The target is a site-specific integrase from Weissella cibaria.

Target sequence: SIRLPTPISKPDRSYRVDVYDRPQLAAFMDAVKDKYDNVDQYHKLAYLRLLAFTGIRNGEARALTWSDMHLDRDEPFIDVNKTMSDNTGHGVVINPPKTKAGSRKVMIDAETANILKRWRAIQGQALMRRGLPSNVVWTNQRLSGRISSNQPREWLLAAIRGTDVPQINVHGLRHTY

Starting binder: MVKEIIDMNGKSFEEVAEKIADFISKGVKSIKLYKSKDGKRVVELIINLPKKEAKEIIEEIRKLLS

Folding the sequences together gives this model.
């Protein structure tokens, strides 16, 4: 409202926040699971879970290889050591992380690790059936390459459409954690 | 600082990125994969290491892309 506060009688799907509180994060993950907890879309669930519960940047997540993922231990973690962005003219740029905090180990909770392990199993079976080797964590649905930088936003918006979960930027999602 | 441009020898951006991205952790400052004006797909490396170490990395990458 521009001139006086208007009581908010119900959440509006166009309603936006910069960061989720804990009930909003829980509702967000429920929406994500409702839409993406299936074999063909599980990468979307896993990716959004990763961003929300690790705080890593979108470009850092896109750059992950399975050798960075240390999921099969009592204290699971991810090595974050590079970032990826799209280059003008359809190329790719790979750099170290932008900050002095740079390369780092990111500890992950058991639920996040289990979701990532399930994605690994799903992707592994699909790769095996097609005879395609890959060390890339975030392959596209066709297994023809890595996901694009814009896809996570599309997945986020599609998951919350028709729900009471407020809108958020992908960048804001990492700050929730 | 050493700059080197390497032909991808017909490999796709995704194949090359997969093979060489981890060189960032070995001291390569920047890896750019793009199509040059003459239509060739190339890797541009920027390496902020002593010349001997930079040369070793470049040769290793050339071998991977050969």
């Amino acid at each position: 409202s521009i001139r006086l506060p208007t009581p908010i009688s119900k959440p509006d799907r166009s309603y936006r926040v910069d960061v989720y509180d804990r009930p909003q994060l829980a509702a967000f993950m429920d929406a994500v699971k409702d839409k993406y907890d299936n074999v063909d879309q599980y990468h979307k669930l896993a990716y959004l879970r990763l961003l929300a519960f690790t705080g890593i940047r979108n470009g850092e997540a896109r750059a992950l290889t399975w050798s960075d993922m240390h999921l099969d231990r009592d204290e699971p973690f991810i090595d974050v050591n590079k970032t990826m962005s799209d280059n003008t003219g359809h190329g790719v740029v790979i750099n170290p992380p932008k900050t002095k905090a740079g390369s780092r180990k990111v500890m992950i909770d058991a639920e996040t690790a289990n979701i990532l392990k399930r994605w690994r199993a799903i992707q592994g079976q699909a790769l095996m059936r097609r005879g395609l080797p890959s060390n890339v964590v975030w392959t596209n649905q066709r297994l023809s390459g890595r996901i694009s930088s814009n896809q996570p936003r599309e997945w986020l918006l599609a998951a919350i459409r028709g729900t009471d979960v407020p809108q958020i930027n992908v960048h804001g999602l990492r700050h929730t954690y | 600082m050493v700059k080197e441009i390497i032909d991808m020898n017909g490999k796709s951006f995704e194949e090359v990125a997969e093979k060489i991205a981890d060189f960032i952790s070995k001291g390569v400052k920047s890896i750019k994969l793009y199509k040059s004006k003459d239509g060739k797909r190339v890797v541009e490396l920027i390496i902020n290491l002593p010349k001997k170490e930079a040369k070793e990395i470049i040769e290793e990458i050339r071998k991977l892309l050969s």

All structures and binding effects described here were computed, and none was measured.

## Mutant 1: E18I

In the binder's first helix, E18 lay against target S134 and V136 and hydrogen-bonded to the backbone of N135. Its replacement by isoleucine ranked worse than the starting design and was dropped. The mutant could not be placed reliably on the target, but this loop may prefer a long, flexible, polar side chain to a branched hydrocarbon.

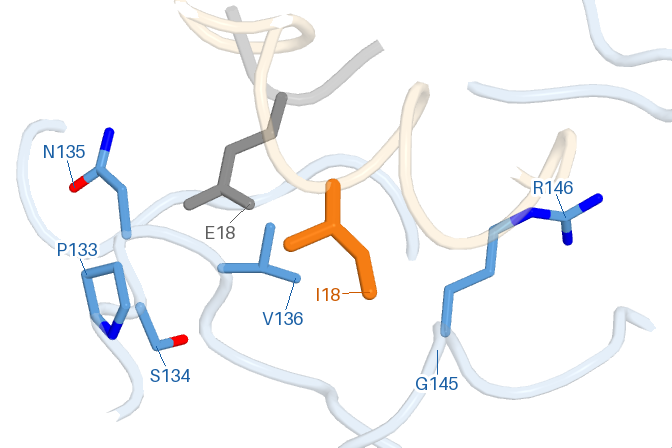
E18I beside target S134, N135 and V136, with the old side chain gray, the new one orange and target residues blue. Only one of the repeated predictions is pictured each time, with dashes for its possible hydrogen bonds; some don't hold up in repeat predictions, and the text doesn't count them.

## Mutant 2: S30Q

S30, in the binder's second strand, made a hydrogen bond to target N95. Glutamine here was expected to enhance affinity, and the mutant became the parent sequence. Q30 kept the bond and also reached target V93. Something larger than serine may suit this position, though the new contact need not have been the cause.

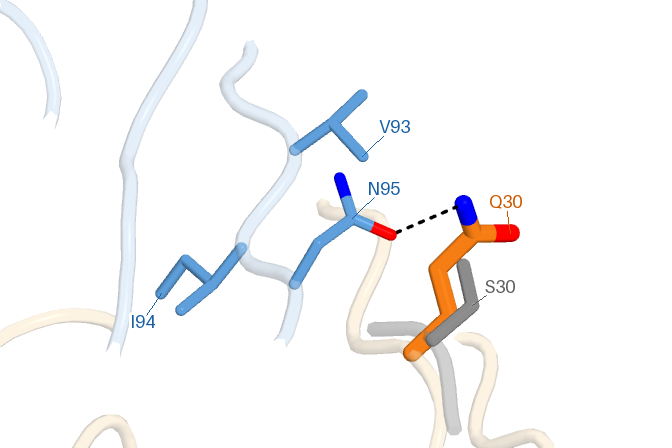
S30Q with target V93, I94 and N95.

## Mutant 3: A21L, I24W, V28L, L33I

In the binder's helix, A21 touched target K82 and I94, and I24 sat among K82, I94, N95 and P96. Binder V28, in a loop, had no lasting contact, while L33 paired with target V92 through its backbone and leaned on it.

Together, the edits scored far below the parent sequence. L21 added target T65 and W24 added N81, but I33 kept only its backbone bond. Binder F13 moved from target H90 and G91 to V92 and R146, and binder E18 lost V136. The larger helix residues may have crowded the interface, although no single edit can be blamed.

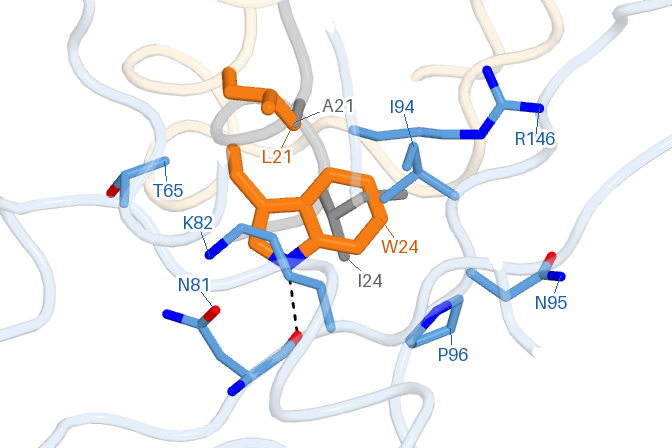
I24W and A21L with target T65, N81, K82, I94, N95 and P96.

## Mutant 4: E18D

In the parent sequence, E18 hydrogen-bonded to target S134 and the N135 backbone and rested against V136. Shortening it to aspartate was expected to reduce affinity sharply. Only the V136 contact survived. The charge was unchanged, so reach probably mattered.

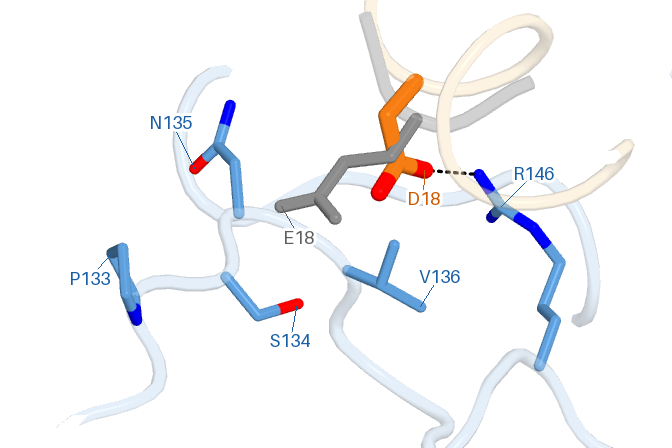
E18D with target S134, N135 and V136.

## Mutant 5: E14D, A21E, S25T, K32H

Along the binder's helix, E14 touched target G145, A21 touched K82 and I94, and S25 grazed N81. On the binder's strand, K32 lay against target V93.

This mutant ranked better, and all four edits entered the parent sequence. D14 added a hydrogen bond to the target's R146 backbone, while E21 gave up I94 and formed a salt bridge with R146. T25 settled against target N81, and H32 hydrogen-bonded to N87 while keeping V93. Binder Q30 lost its bond to N95. An acid between the target's basic K82 and R146 made chemical sense, but the gain belonged to the set.

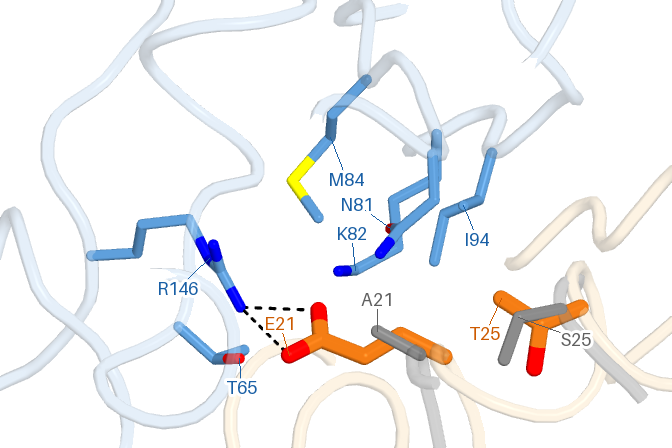
A21E and S25T with target N81, K82, I94 and R146.

## Mutant 6: E18D

Aspartate was tried again in the new parent sequence, where E18 still engaged target S134, N135 and V136. The mutant ranked far worse. D18 left those residues and formed a salt bridge with target R146, which apparently could not make up for the lost reach.

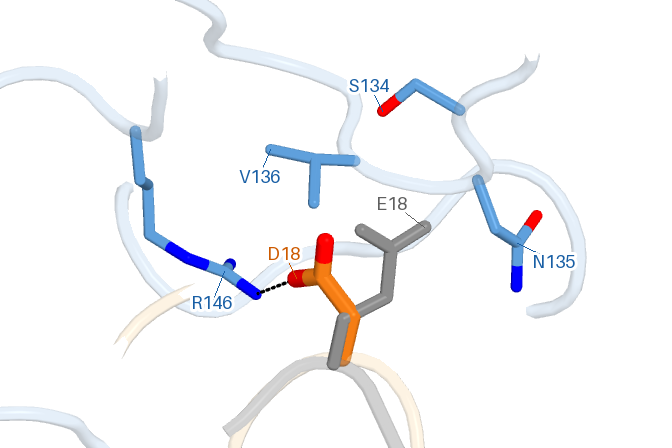
E18D with target S134, N135, V136 and R146.

## Mutant 7: E18F

Phenylalanine next replaced the glutamate bonded to target S134 and N135, and it scored below the parent sequence. The ring lay against N135, without hydrogen bonds or the V136 contact. A rigid aromatic group was probably a poor match for this largely polar loop.

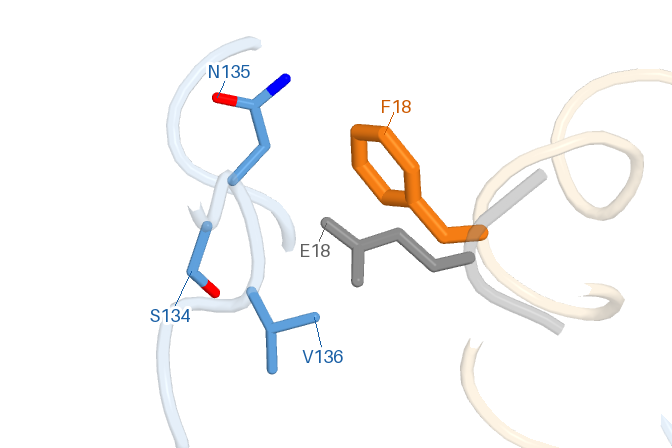
E18F with target S134, N135 and V136.

## Mutant 8: I24Y

Binder I24 occupied the space among target K82, I94, N95 and P96. Tyrosine there was expected to reduce affinity greatly. No dependable binding arrangement emerged, so the reason remained uncertain, but the ring may have been too large for a site that accommodated isoleucine.

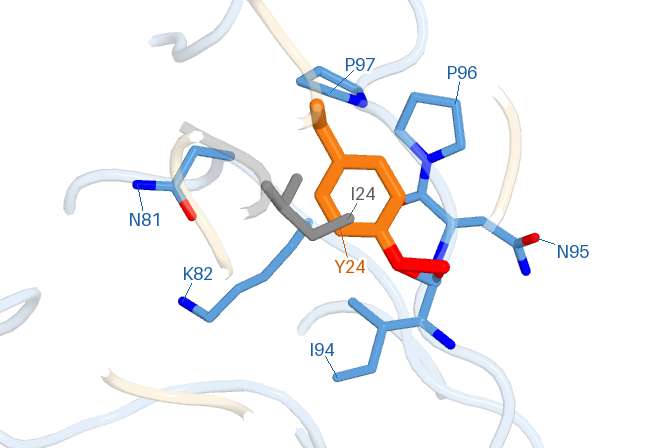
I24Y with target K82, I94, N95 and P96.

## Mutant 9: N48D

N48 sat in a binder loop with no persistent target contact. With aspartate there, the design ranked about level with the parent sequence, and the edit was not kept. D48 also stayed clear of the target, which probably left its charge with little to act on.

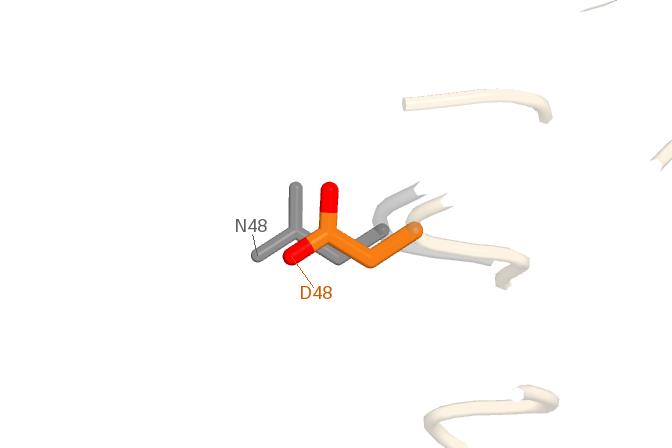
N48D, with no target residue near enough to draw.

## Mutant 10: F13M, I24L, I31A, H32K

Binder F13 touched target H90, and I24 lay in the site between K82 and P96. On the binder's strand, I31 met target I94 through both backbone and side chain, and H32 contacted N87 and V93.

The combination scored far below the parent sequence and gave no trustworthy model of the complex. Trimming I31 while reshaping I24 may have weakened the hydrophobic cover over target I94, but the edits could not be separated.

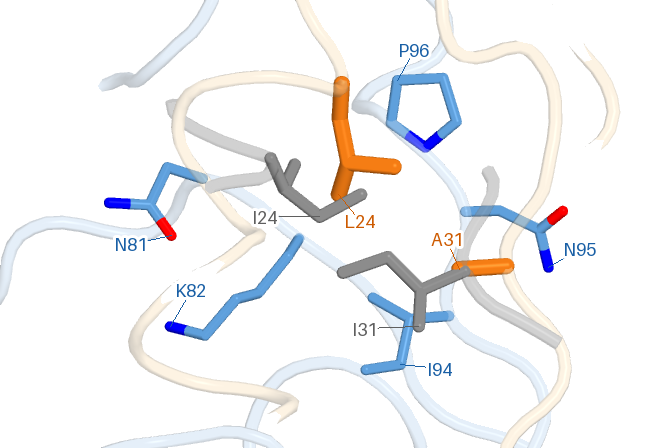
I24L and I31A with target K82, I94, N95 and P96.

## Mutant 11: Q30Y

Binder Q30 rested on target V93. Changing it to tyrosine left predicted affinity about the same, and the parent sequence stood. Y30 also rested on V93, and binder E21 picked up target I94. Position 30 seemed to have room for a ring without benefiting from one.

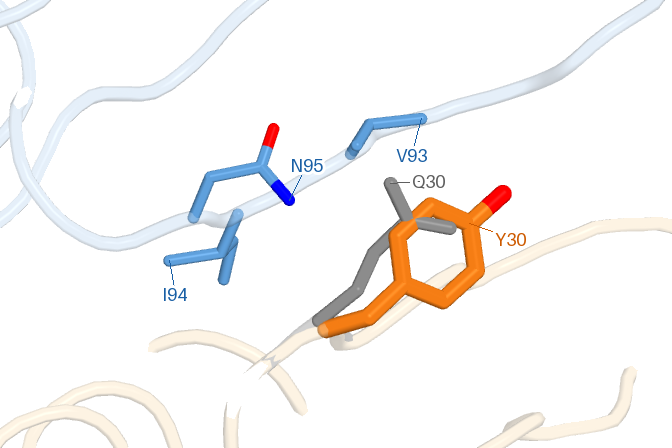
Q30Y with target V93, I94 and N95.

## Mutant 12: L33S

Binder L33 held target V92 by backbone pairing and side-chain contact. The serine mutant ranked far worse, and the binder shifted on the target. S33 paired instead with target S85 and N87 and hydrogen-bonded to D86, while binder D14 lost G145 and R146, and E18 lost V136. The leucine side chain probably helped hold the strands in register, since serine offered the same backbone groups yet did not stay.

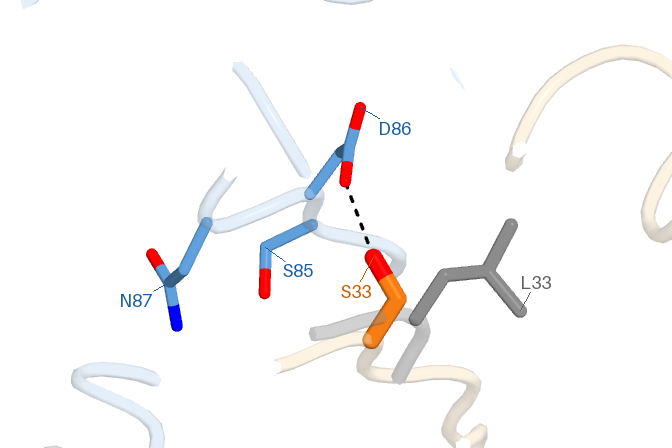
L33S with target S85, D86 and N87, the old binder overlaid on the new pose.

## Mutant 13: D14E, I24V, Q30S, H32K

Three of these edits restored starting residues, and I24V shortened the side chain between target K82 and P96. Beforehand, binder D14 contacted target G145 and the R146 backbone, Q30 touched V93, and H32 touched V93 and bonded to N87.

The set was expected to reduce affinity. E14 lost the R146 bond, K32 lost the N87 bond, and S30 exchanged V93 for a bond to N95. V24 kept the same target neighbors. Undoing earlier edits may account for the decline, though a looser fit of valine could also have contributed.

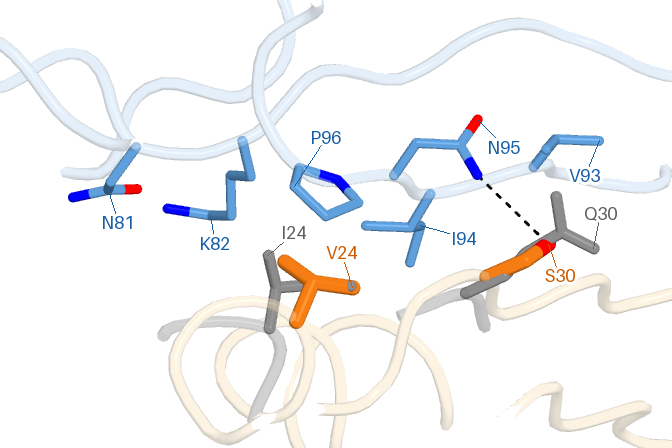
I24V and Q30S with target K82, V93, I94, N95 and P96.

## Mutant 14: Q30N

This edit shortened the binder glutamine that lay on target V93. The mutant scored about even with the parent sequence and was not adopted. N30 only brushed target V93, I94 and N95, suggesting that firm contact with V93 was dispensable here.

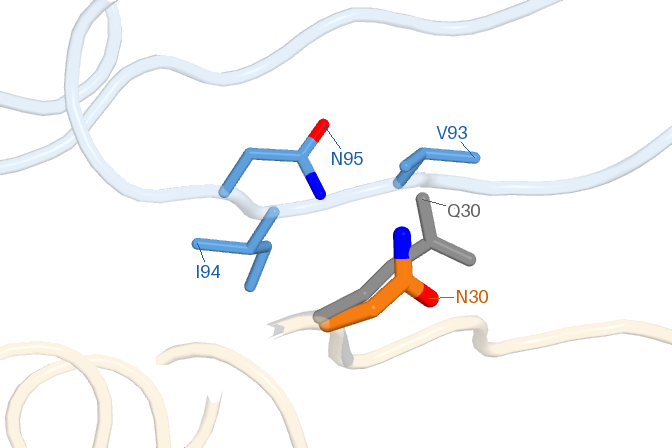
Q30N with target V93, I94 and N95.

## Mutant 15: D22W

D22, in the binder's helix, formed a salt bridge with target K82. Tryptophan made no clear difference to the ranking, so aspartate stayed. W22 found no lasting partner, and binder E21 gained contact with target I94. The bridge probably contributed little, perhaps because E21 also lay beside K82.

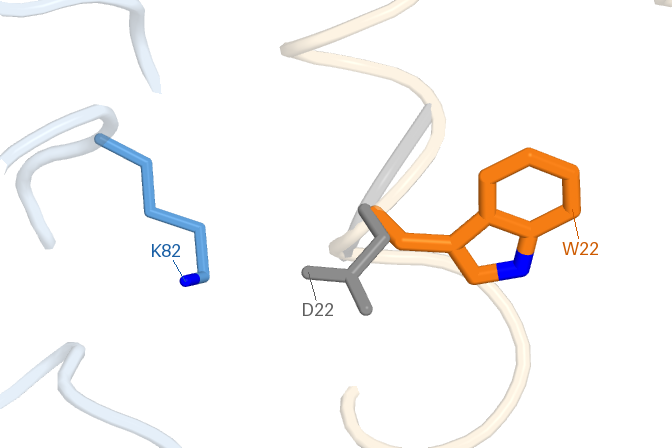
D22W with target K82.

## Mutant 16: E18Q

Glutamine removed the charge from binder E18, which bonded to target S134 and N135 and touched V136. Affinity was expected to stay about the same, and the parent sequence was retained. Q18 kept V136 but lost the hydrogen bonds. Set beside aspartate, isoleucine and phenylalanine, this suggested that length and a polar tip mattered more than charge or those particular bonds.

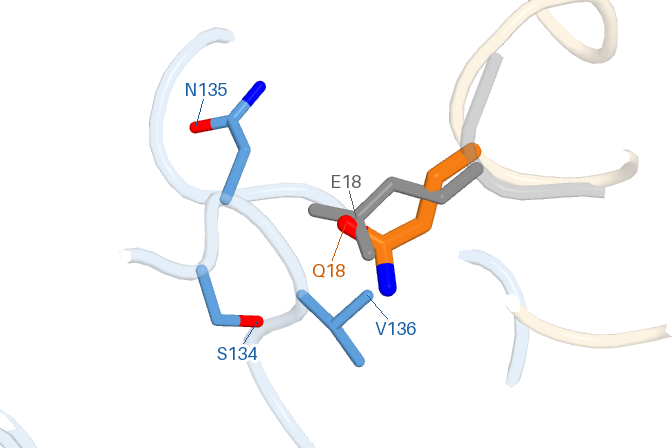
E18Q with target S134, N135 and V136.

## Mutant 17: I46E

I46, in the binder's third strand, had no sustained contact with the target. The glutamate mutant scored above the parent sequence and replaced it. E46 did not engage the target either, so the contacts did not explain the gain. An effect on the binder's own fold or overall charge was possible.

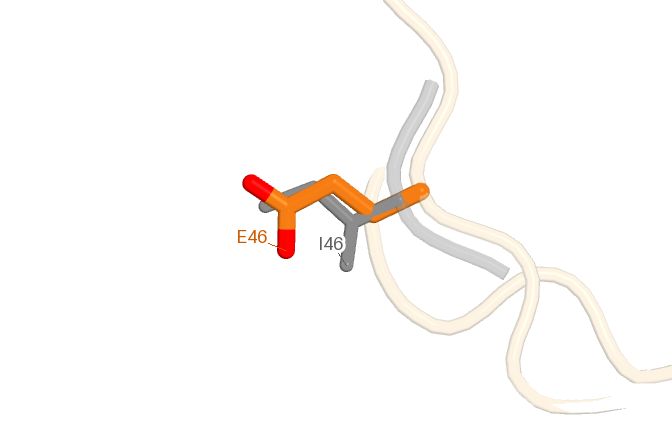
I46E, with no target residue within drawing range.

## Mutant 18: F13L, D14N, D22W, Q30W

In the parent sequence, F13 now lay on target V92, D14 contacted G145 and the R146 backbone, D22 bridged to K82, and Q30 touched V93.

This mutant ranked far worse and was discarded. L13 only skimmed target G91, N14 lost the R146 bond, W22 had no stable partner, and W30 just grazed I94 and N95. Binder K29 lost its backbone bond to target N95, and L33 moved its side chain from V92 to I94. D22W alone had been neutral in the previous parent sequence, which cast suspicion on the other edits or their combination.

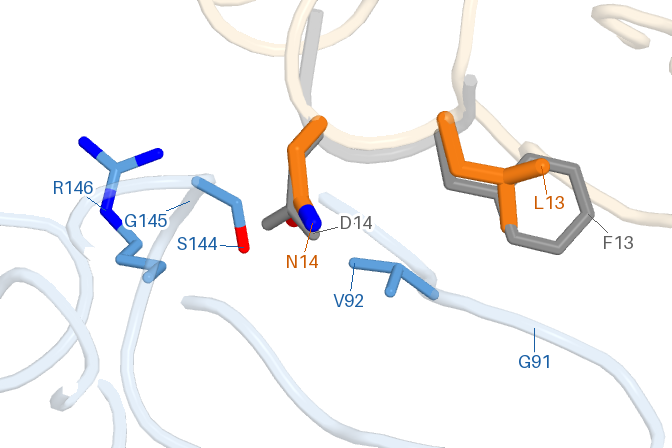
D14N and F13L with target G91, V92, G145 and R146.

## The final design

The best design was mutant 17, carrying E14D, A21E, S25T, S30Q, K32H and I46E. It ranked far better than the start, and its interface was predicted with confidence.

Final binder: MVKEIIDMNGKSFDEVAEKIEDFITKGVKQIHLYKSKDGKRVVELEINLPKKEAKEIIEEIRKLLS

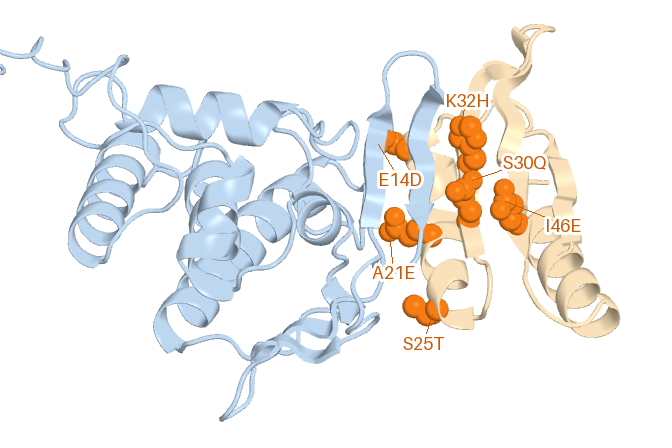
The final complex, with the target pale blue, the binder pale orange and side chains that differ from the start as orange spheres.

## What the target wants

The predictions favored a binder strand paired with the target's V92 to N95 segment, through the backbones of binder K29, I31 and L33. Hydrophobic side chains accompanied this pairing: binder F13 and L33 on target V92, I31 on I94, and I24 among K82, I94, N95 and P96. Single edits supported isoleucine at 24 and leucine at 33, whereas F13 and I31 were changed only in groups.

Along the binder's helix, the predictions favored a long polar residue at 18, glutamate or glutamine, facing target S134 to V136. D14 and E21 beside target R146, T25 on N81 and H32 on V93 were favored as a set. Binder position 30 did better with glutamine than serine and tolerated tyrosine or asparagine. Positions 22 and 48 accepted the edits tried, and glutamate was preferred at 46 for reasons the contacts left open.

The predictions argued against aspartate or a hydrophobic residue at binder position 18, an aromatic ring at 24, and a small polar residue at 33.